The target was a glutathione S-transferase C-terminal domain-containing protein from Gammaproteobacteria.

Target sequence: MAFSQTDPNNYLHSQSANALPEMLAMITQFDTEFKGLLERYRCAKRYHEPTLTTDRQACEQYISKLELRLIQHQYLISNHPSLADLALMPFIRQFARVERQWYLQAPYPKLRQWLNHYLQSKMFTKVMAQYPLWLETKQDYIFGHGQ

Starting minibinder sequence: NSSSGGESAQEEADRRQAETRRELRAAAAKVKNPSLREVAQFIADNSDNPLALVLTLPFIKKELAQ

Predicted structure:
């Protein structure tokens, strides 16, 4: 018999008392602040702007915090997966693709391992096989093609 | 049957994103765990990243299938 029906706090147990506010704060920071910085970084690369390195460094203020978390535990919030991982993975995937050669050599080895884990997962592979054109169109529209 | 008009790739992507958001919002409302429900609802309401929506939805649906 599974424990899920008799343990309504199993999620909170693995997430501790501060996990929910921490997840919401992290998701909010990335959906608002990091998203804008990433769009600027992608634009600087695409249009060959002289600000490319500075725009990347602004993203790295957030990226380095994720690396520090992943040194502490296997997933962004704890040693257990959470919705924060799913919500942030798309931003990190986009970041990793802007300057791929730099990213592969950047001082974020735990972040690379974490991202590779999700990109190689059956869940991600299934999603991309079913929806690749639609997802690619939205990425282009959100960032730079909606001119 | 009113039209043969084609939907552009952009219009289809917008429609599919809105459809996925609607599905995630509906699924999240059924989640019994309050912390998981709140995070799922936050993602459904606030994420403009279509990949976050399409990855979260099957996770929530699996939770509901308990």
């Amino acid at each position: 018999m599974a424990f899920s029906q008799t343990d309504p706090n199993n999620y909170l147990h693995s997430q501790s008392a501060n996990a929910l506010p921490e997840m919401l704060a992290m998701i909010t920071q990335f959906d608002t602040e990091f998203k804008g910085l990433l769009e600027r970084y992608r634009c600087a690369k695409r249009y060959h702007e002289p600000t490319l390195t500075t725009d990347r460094q602004a993203c790295e203020q957030y990226i380095s915090k994720l690396e520090l978390r992943l040194i502490q535990h296997q997933y962004l919030i704890s040693n257990h997966p959470s919705l924060a991982d799913l919500a942030l993975m798309p931003f990190i995937r986009q970041f990793a693709r802007v300057e791929r050669q730099w990213y592969l050599q950047a001082p974020y080895p735990k972040l690379r391992q974490w991202l590779n884990h999700y990109l190689q997962s059956k869940m991600f592979t299934k999603v991309m096989a079913q929806y690749p054109l639609w997802l690619e169109t939205k990425q282009d529209y959100i960032f730079g093609h909606g001119q | 049957n009113s039209s043969s008009g084609g939907e552009s790739a952009q219009e289809e992507a917008d429609r599919r994103q809105a459809e996925t958001r609607r599905e995630l919002r509906a699924a999240a409302a059924k989640v019994k765990n309050p912390s998981l429900r709140e995070v799922a609802q936050f993602i459904a309401d606030n994420s403009d990243n279509p990949l976050a929506l399409v990855l979260t939805l099957p996770f929530i649906k699996k939770e509901l299938a308990q």

All structures and effects on binding described here were computed, not measured.

The first step applied Q17E and L36A to the starting binder, and computed binding went up. In binder helix 1, Gln17 had rested on the target's Trp134 and hydrogen-bonded to its Lys138, whereas Glu17 formed a salt bridge with that lysine. In helix 2, shortening Leu36 to alanine moved its contact from target Leu83 to Leu12. Either swap could have helped, and this design became the template, the running best on which further swaps were made.

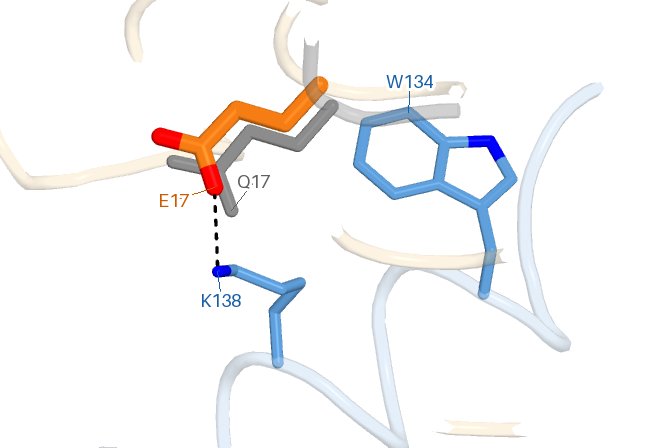
Q17E beside target Trp134 and Lys138, with the old side chain in gray, the new in orange and target residues in blue. These views use one predicted model apiece and draw its polar contacts as dashes; the description keeps to bonds found in a majority of the models.

With E38V and F42V, the modelled interaction got much weaker. Binder Glu38 had lain against target Leu20, and binder Phe42 against target Leu24 and Ile27, but the variant could not be placed reliably. Valine is short and a poor helix former, so lost reach and a less stable helix 2 were both plausible causes.

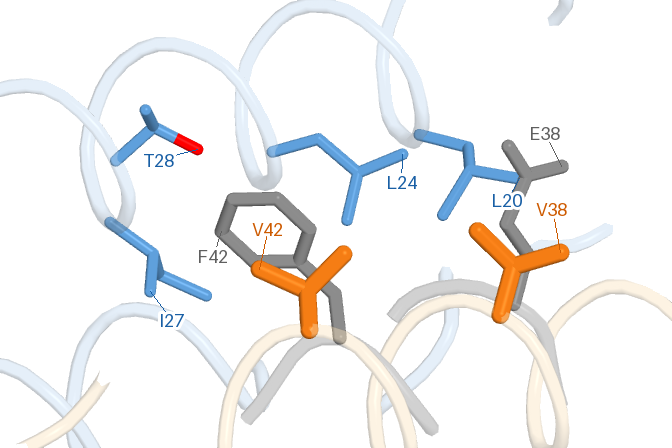
F42V and E38V with target Leu20, Leu24, Ile27 and Thr28.

The next step, V31I with A36H, was inferior to the template by the score. Binder His36 kept the alanine's contact with target Leu12, hydrogen-bonded to its backbone and reached target Asn10. However, binder positions 31 and 63 both lost hold of Leu12, which may have outweighed the new bond.

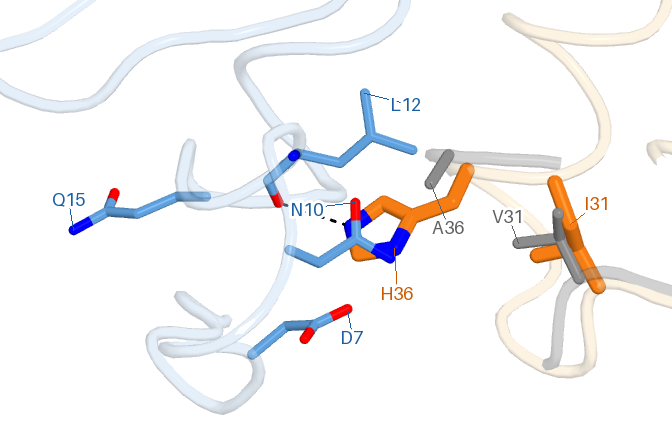
A36H and V31I near target Asp7, Asn10, Leu12 and Gln15.

Combining N33K, F59Y and Q66S sent computed binding sharply down and left no dependable pose. The binder's loop residues Asn33 and Gln66 had only grazed the target, while Phe59 in helix 3 had sat among target Tyr11, Leu86 and Met123. Those contacts did not reveal which swap did the damage.

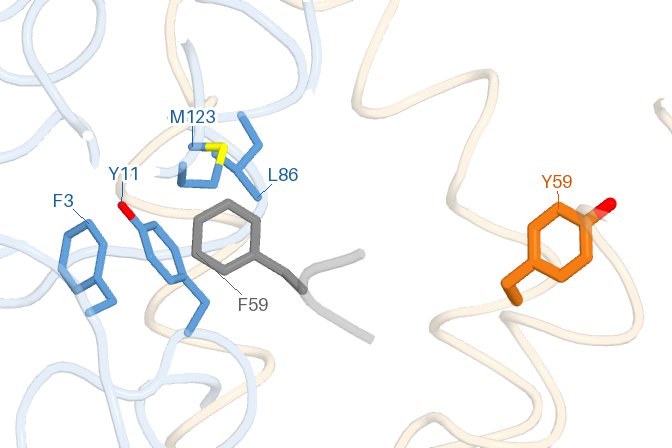
F59Y laid onto the template's pose, with target Phe3, Tyr11, Leu86 and Met123.

L55E and F59L together were far inferior by the score, and the binder's placement became uncertain. Binder Leu55 had nestled against target Met89, Pro90, Phe124 and Val127. Burying a carboxylate in so oily a site was probably costly, although losing the ring at binder position 59 could also have contributed.

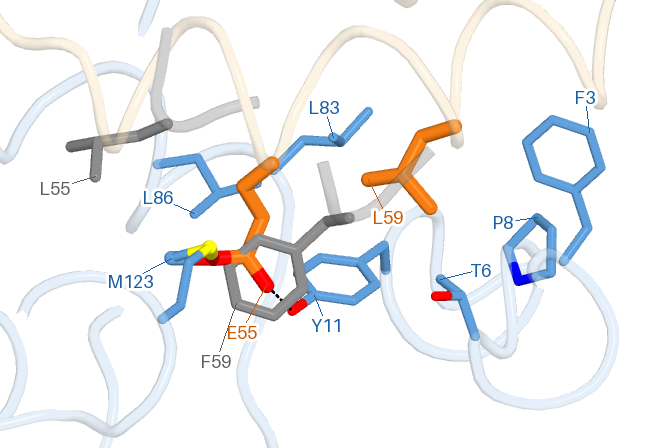
L55E and F59L with target residues including Tyr11, Leu83, Leu86 and Met123.

After A36L and V54T, the modelled interaction got weaker, with no trustworthy pose. Binder Val54 had been surrounded by target Val127, Tyr131, Trp134 and Leu135, a largely nonpolar patch that might not welcome threonine's hydroxyl. The other swap restored the starting leucine where alanine had touched target Leu12, so the two effects could not be separated.

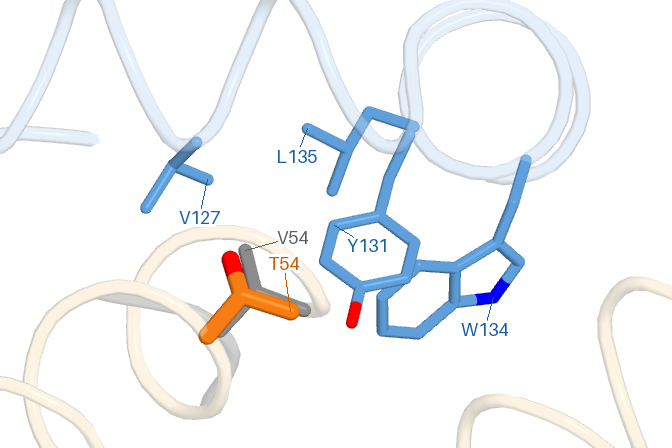
V54T among target Val127, Tyr131, Trp134 and Leu135.

The step pairing V31A with A40D took computed binding far down, and no convincing complex emerged. Binder Val31 had leaned on target Leu12, and binder Ala40 had just brushed target Leu83. Trimming the first and placing a charge at the second may both have suited these leucines poorly.

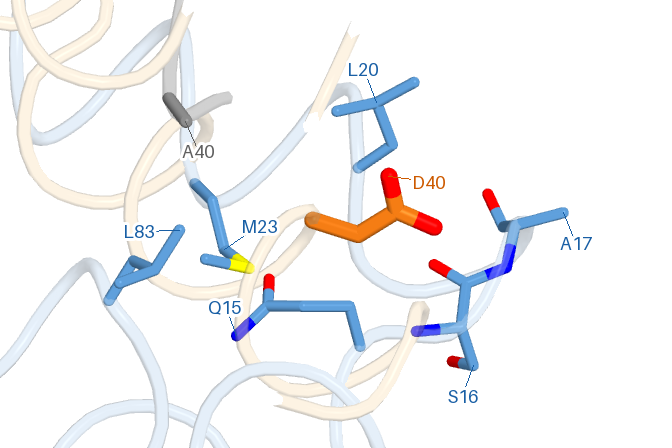
A40D overlaid on the template's pose, near target Leu20, Met23 and Leu83.

Q10E and T56V came next and proved superior by the score. In binder helix 3, Thr56 had only skimmed target Leu83 and Leu86, whereas Val56 settled against Leu86. Replacing a hydroxyl with a methyl group plausibly suited that hydrophobic surface, though the swap was not tested alone. Binder position 10 gave up target Tyr141 for a faint touch on Thr137. Both swaps entered the template.

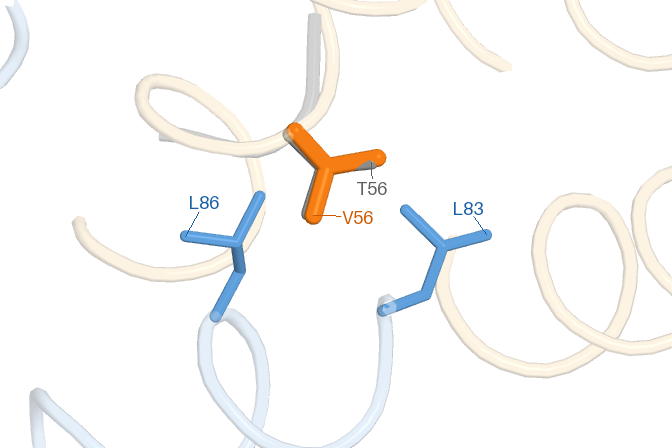
T56V beside target Leu83 and Leu86.

With R16Q, E38F and N49K, the design was far inferior by the score and had no reliable pose. Binder Arg16 had lain on target Trp134, binder Glu38 on target Leu20 and Leu24, and binder Asn49 on target Pro90. Three separate parts of the interface changed at once, and the contacts singled out no cause.

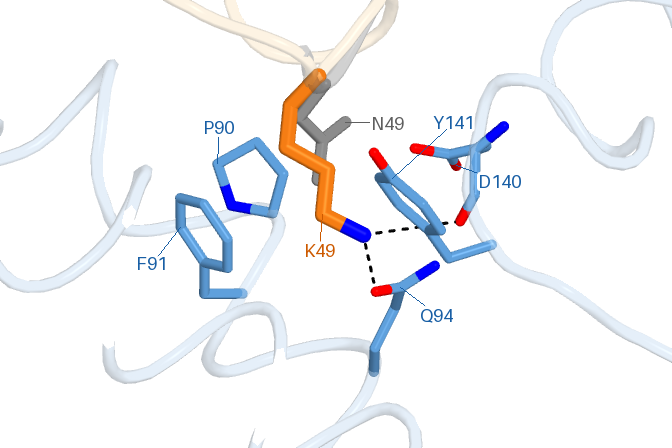
N49K with target Pro90, Phe91, Gln94, Asp140 and Tyr141.

The following step brought F42Y, N49S and F59E, and the modelled interaction got much stronger. Binder Tyr42 kept the ring's contacts with target Leu24, Ile27 and Thr28 and added a hydrogen bond to target Asp31. Tyrosine seemed well matched to a hydrophobic patch with an acid at its edge. Binder Ser49 loosened the contact with target Pro90, while binder Glu59 still lay against target Tyr11, Leu86 and Met123, so that site did not require a ring. Elsewhere, binder Ala36 and Val39 gained target Leu20, and binder Ala13 made a backbone hydrogen bond to target Trp134. All three swaps were carried into the template.

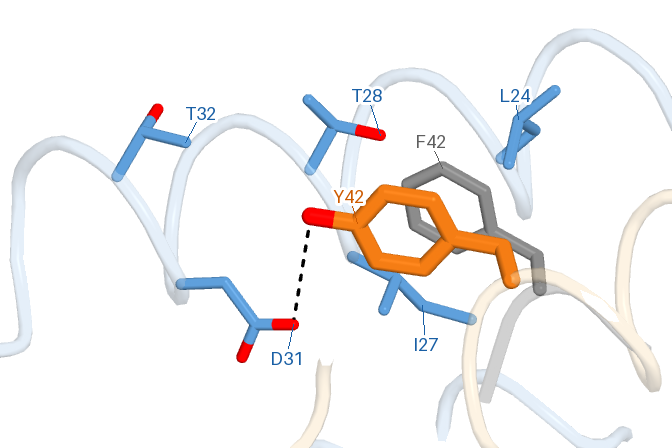
F42Y with target Leu24, Ile27, Thr28, Asp31 and Thr32.

Y42D with A52Q drove computed binding steeply down. Of the tyrosine's target partners, binder Asp42 retained only Leu24, and its charge may have been unwelcome near target Asp31. Binder Gln52, replacing an alanine that had made only light contact, hydrogen-bonded to target Asp31 and the backbone of Ala87, but these bonds did not rescue the design.

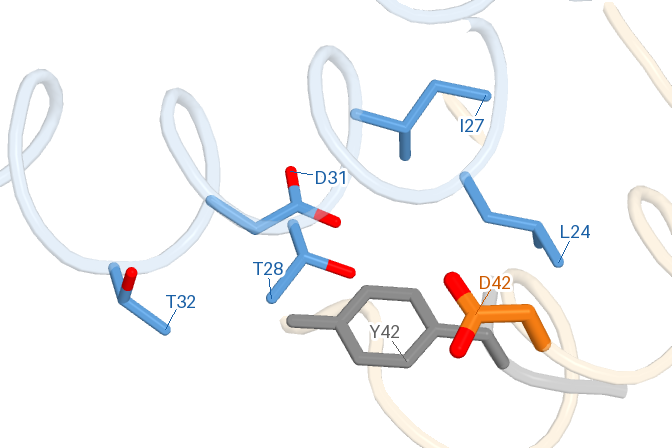
Y42D with target Leu24, Ile27, Thr28, Asp31 and Thr32.

E17Q and S35G left computed binding about the same, and the template was kept. Binder Gln17 stayed on target Trp134 without the salt bridge to Lys138, and binder Gly35 retained little of the serine's contact with target Leu20. The bridge therefore looked dispensable here, which cautioned against crediting it for the first step.

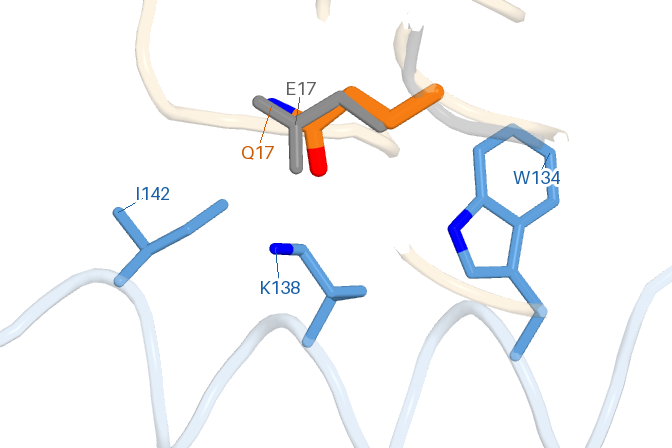
E17Q near target Trp134, Lys138 and Ile142.

A step with two methionines, L51M and A52M, made the modelled interaction weaker. Binder Met51 kept target Pro90 and Phe124 but exchanged Met89 for Arg93 and Met128. Binder Met52 pressed on target Ala87 and Phe91, where alanine had hardly engaged the surface. The wider contacts did not explain the loss, though crowding or the cost of ordering flexible side chains might have.

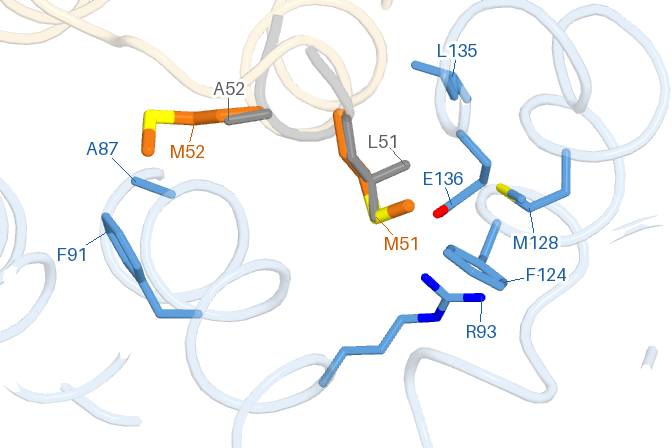
L51M and A52M with target residues including Ala87, Phe91, Arg93, Phe124 and Met128.

The variant carrying Y42F and D48I was inferior by the score. Binder Phe42 stayed on target Leu24 and Ile27 but lost Thr28 and the hydrogen bond to Asp31. Binder Ile48 touched target Asp31 and Lys35 but could not replace the aspartate's salt bridge to Lys35. This charged stretch of the target appeared to prefer polar partners, although the two losses were not tested separately.

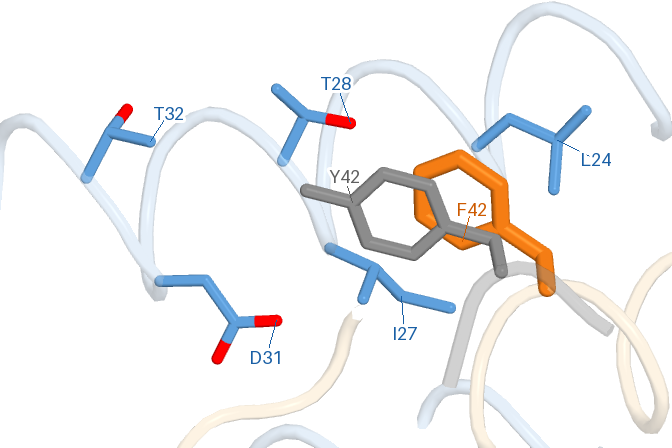
Y42F with target Leu24, Ile27, Thr28, Asp31 and Thr32.

Under S35E, V54Q and E59M, computed binding went far down and the pose could not be trusted. Binder Ser35 had touched target Leu20, and binder Val54 had fitted against target Val127, Trp134 and Leu135. A polar residue at position 54 again accompanied a loss, making it a suspect, though the swaps at 35 and 59 were not cleared.

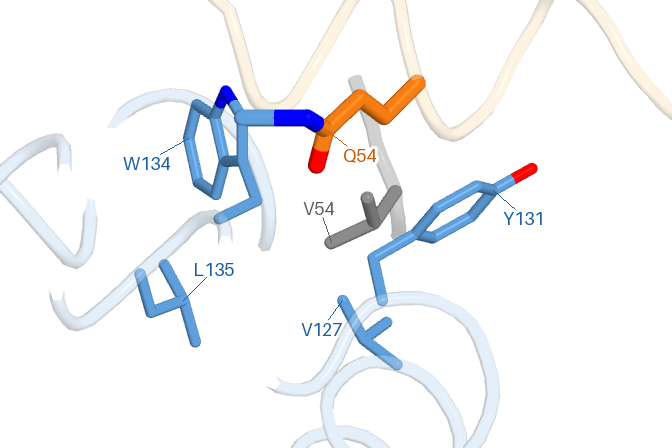
V54Q among target Val127, Tyr131, Trp134 and Leu135.

E38D, L55H and E59P gave a much weaker modelled interaction. Binder His55 hydrogen-bonded to target Tyr118 but lost the leucine's contacts with target Leu86 and Met89. Binder Pro59 kept only target Tyr11, and its neighbour Ile60 came off target Leu12 and Leu83, perhaps because proline distorted helix 3. The binder's shorter Asp38 scarcely reached target Leu24.

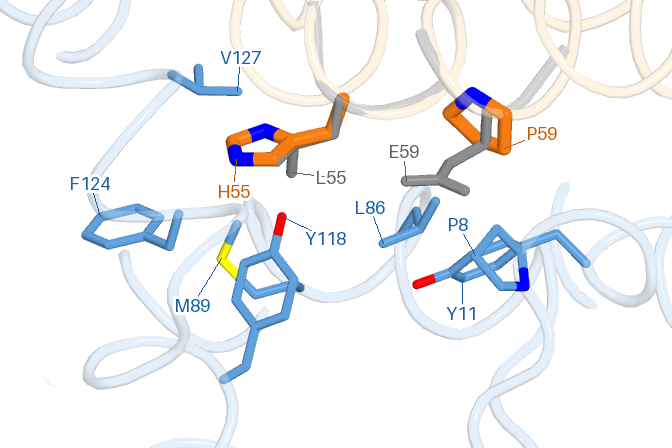
L55H and E59P with target residues including Tyr11, Leu86, Met89 and Tyr118.

The step combining R16A, L51K and E63D was far inferior by the score, with no credible placement. Binder Leu51 had sat against target Met89, Pro90 and Phe124, probably a poor home for lysine's charge. The other swaps shortened side chains that had reached target Trp134 and Leu12.

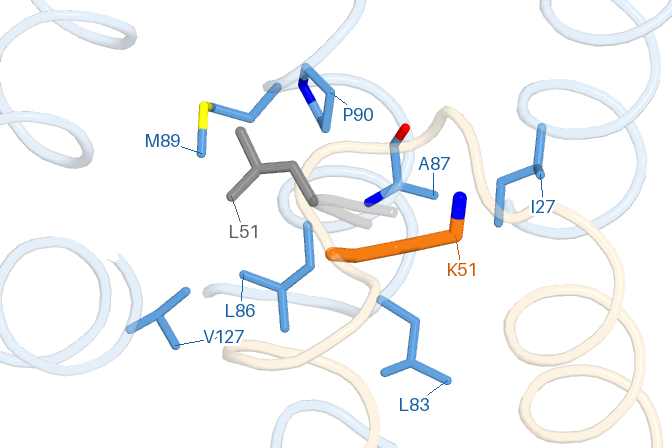
L51K laid onto the template's pose, near target Leu86, Ala87, Met89 and Pro90.

With A40P and E59I, the modelled interaction was essentially unchanged, and neither swap was kept. Binder Pro40 engaged target Leu12 and Leu83 more fully than alanine had, while binder Ile59 held target Tyr11 but lost Leu86 and Met123. Gains and losses may have cancelled.

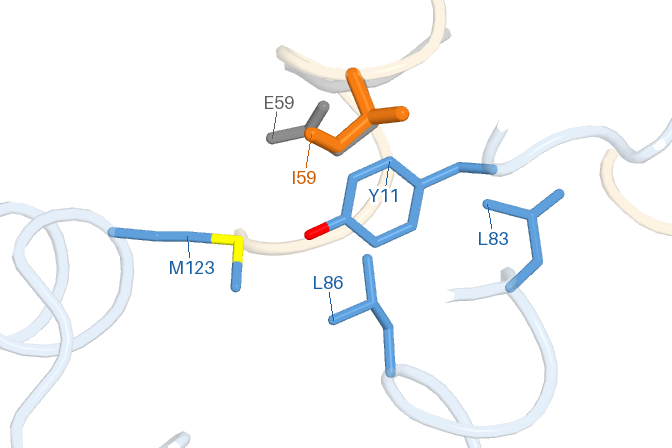
E59I with target Tyr11, Leu83, Leu86 and Met123.

The best design overall carried Q10E, Q17E, L36A, F42Y, N49S, T56V and F59E. It was far superior to the start by the score, and its interface was predicted with confidence.

Final sequence: NSSSGGESAEEEADRREAETRRELRAAAAKVKNPSAREVAQYIADNSDSPLALVLVLPEIKKELAQ

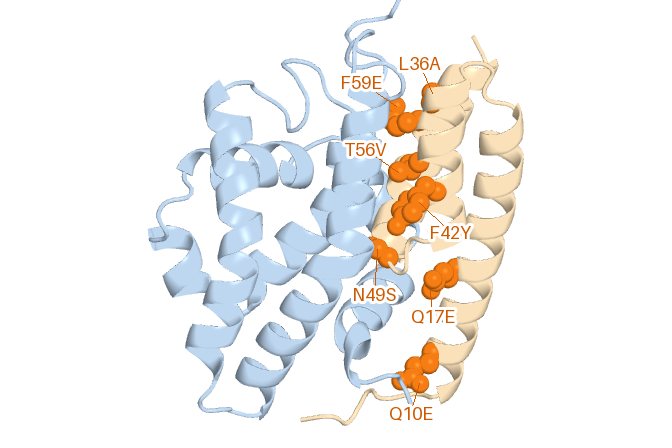
The final complex, with the target in pale blue, the binder in pale orange and side chains that differ from the start as orange spheres.

Because swaps always came in groups, the preference at each position remained an inference. The predictions favored aliphatic side chains along binder helix 3, with Leu51, Val54, Leu55 and Val56 covering the target surface around Leu86, Met89, Pro90, Phe124 and Val127. On binder helix 2 they favored a small residue at 36 and a tyrosine at 42, its ring on target Leu24 and Ile27 and its hydroxyl available to Asp31. Binder Val39 and Ile43, never varied, completed the hydrophobic face.

At the edges, the favored design paired binder Asp48 with target Lys35, and binder Asp14 and Glu17 with target Lys138, although Glu17 seemed replaceable. Binder position 59 accommodated glutamate or isoleucine. The predictions went against designs with polar or charged residues at binder positions 51, 54 or 55, a short side chain at 42 or a larger one at 36 or 52, even when these brought new hydrogen bonds.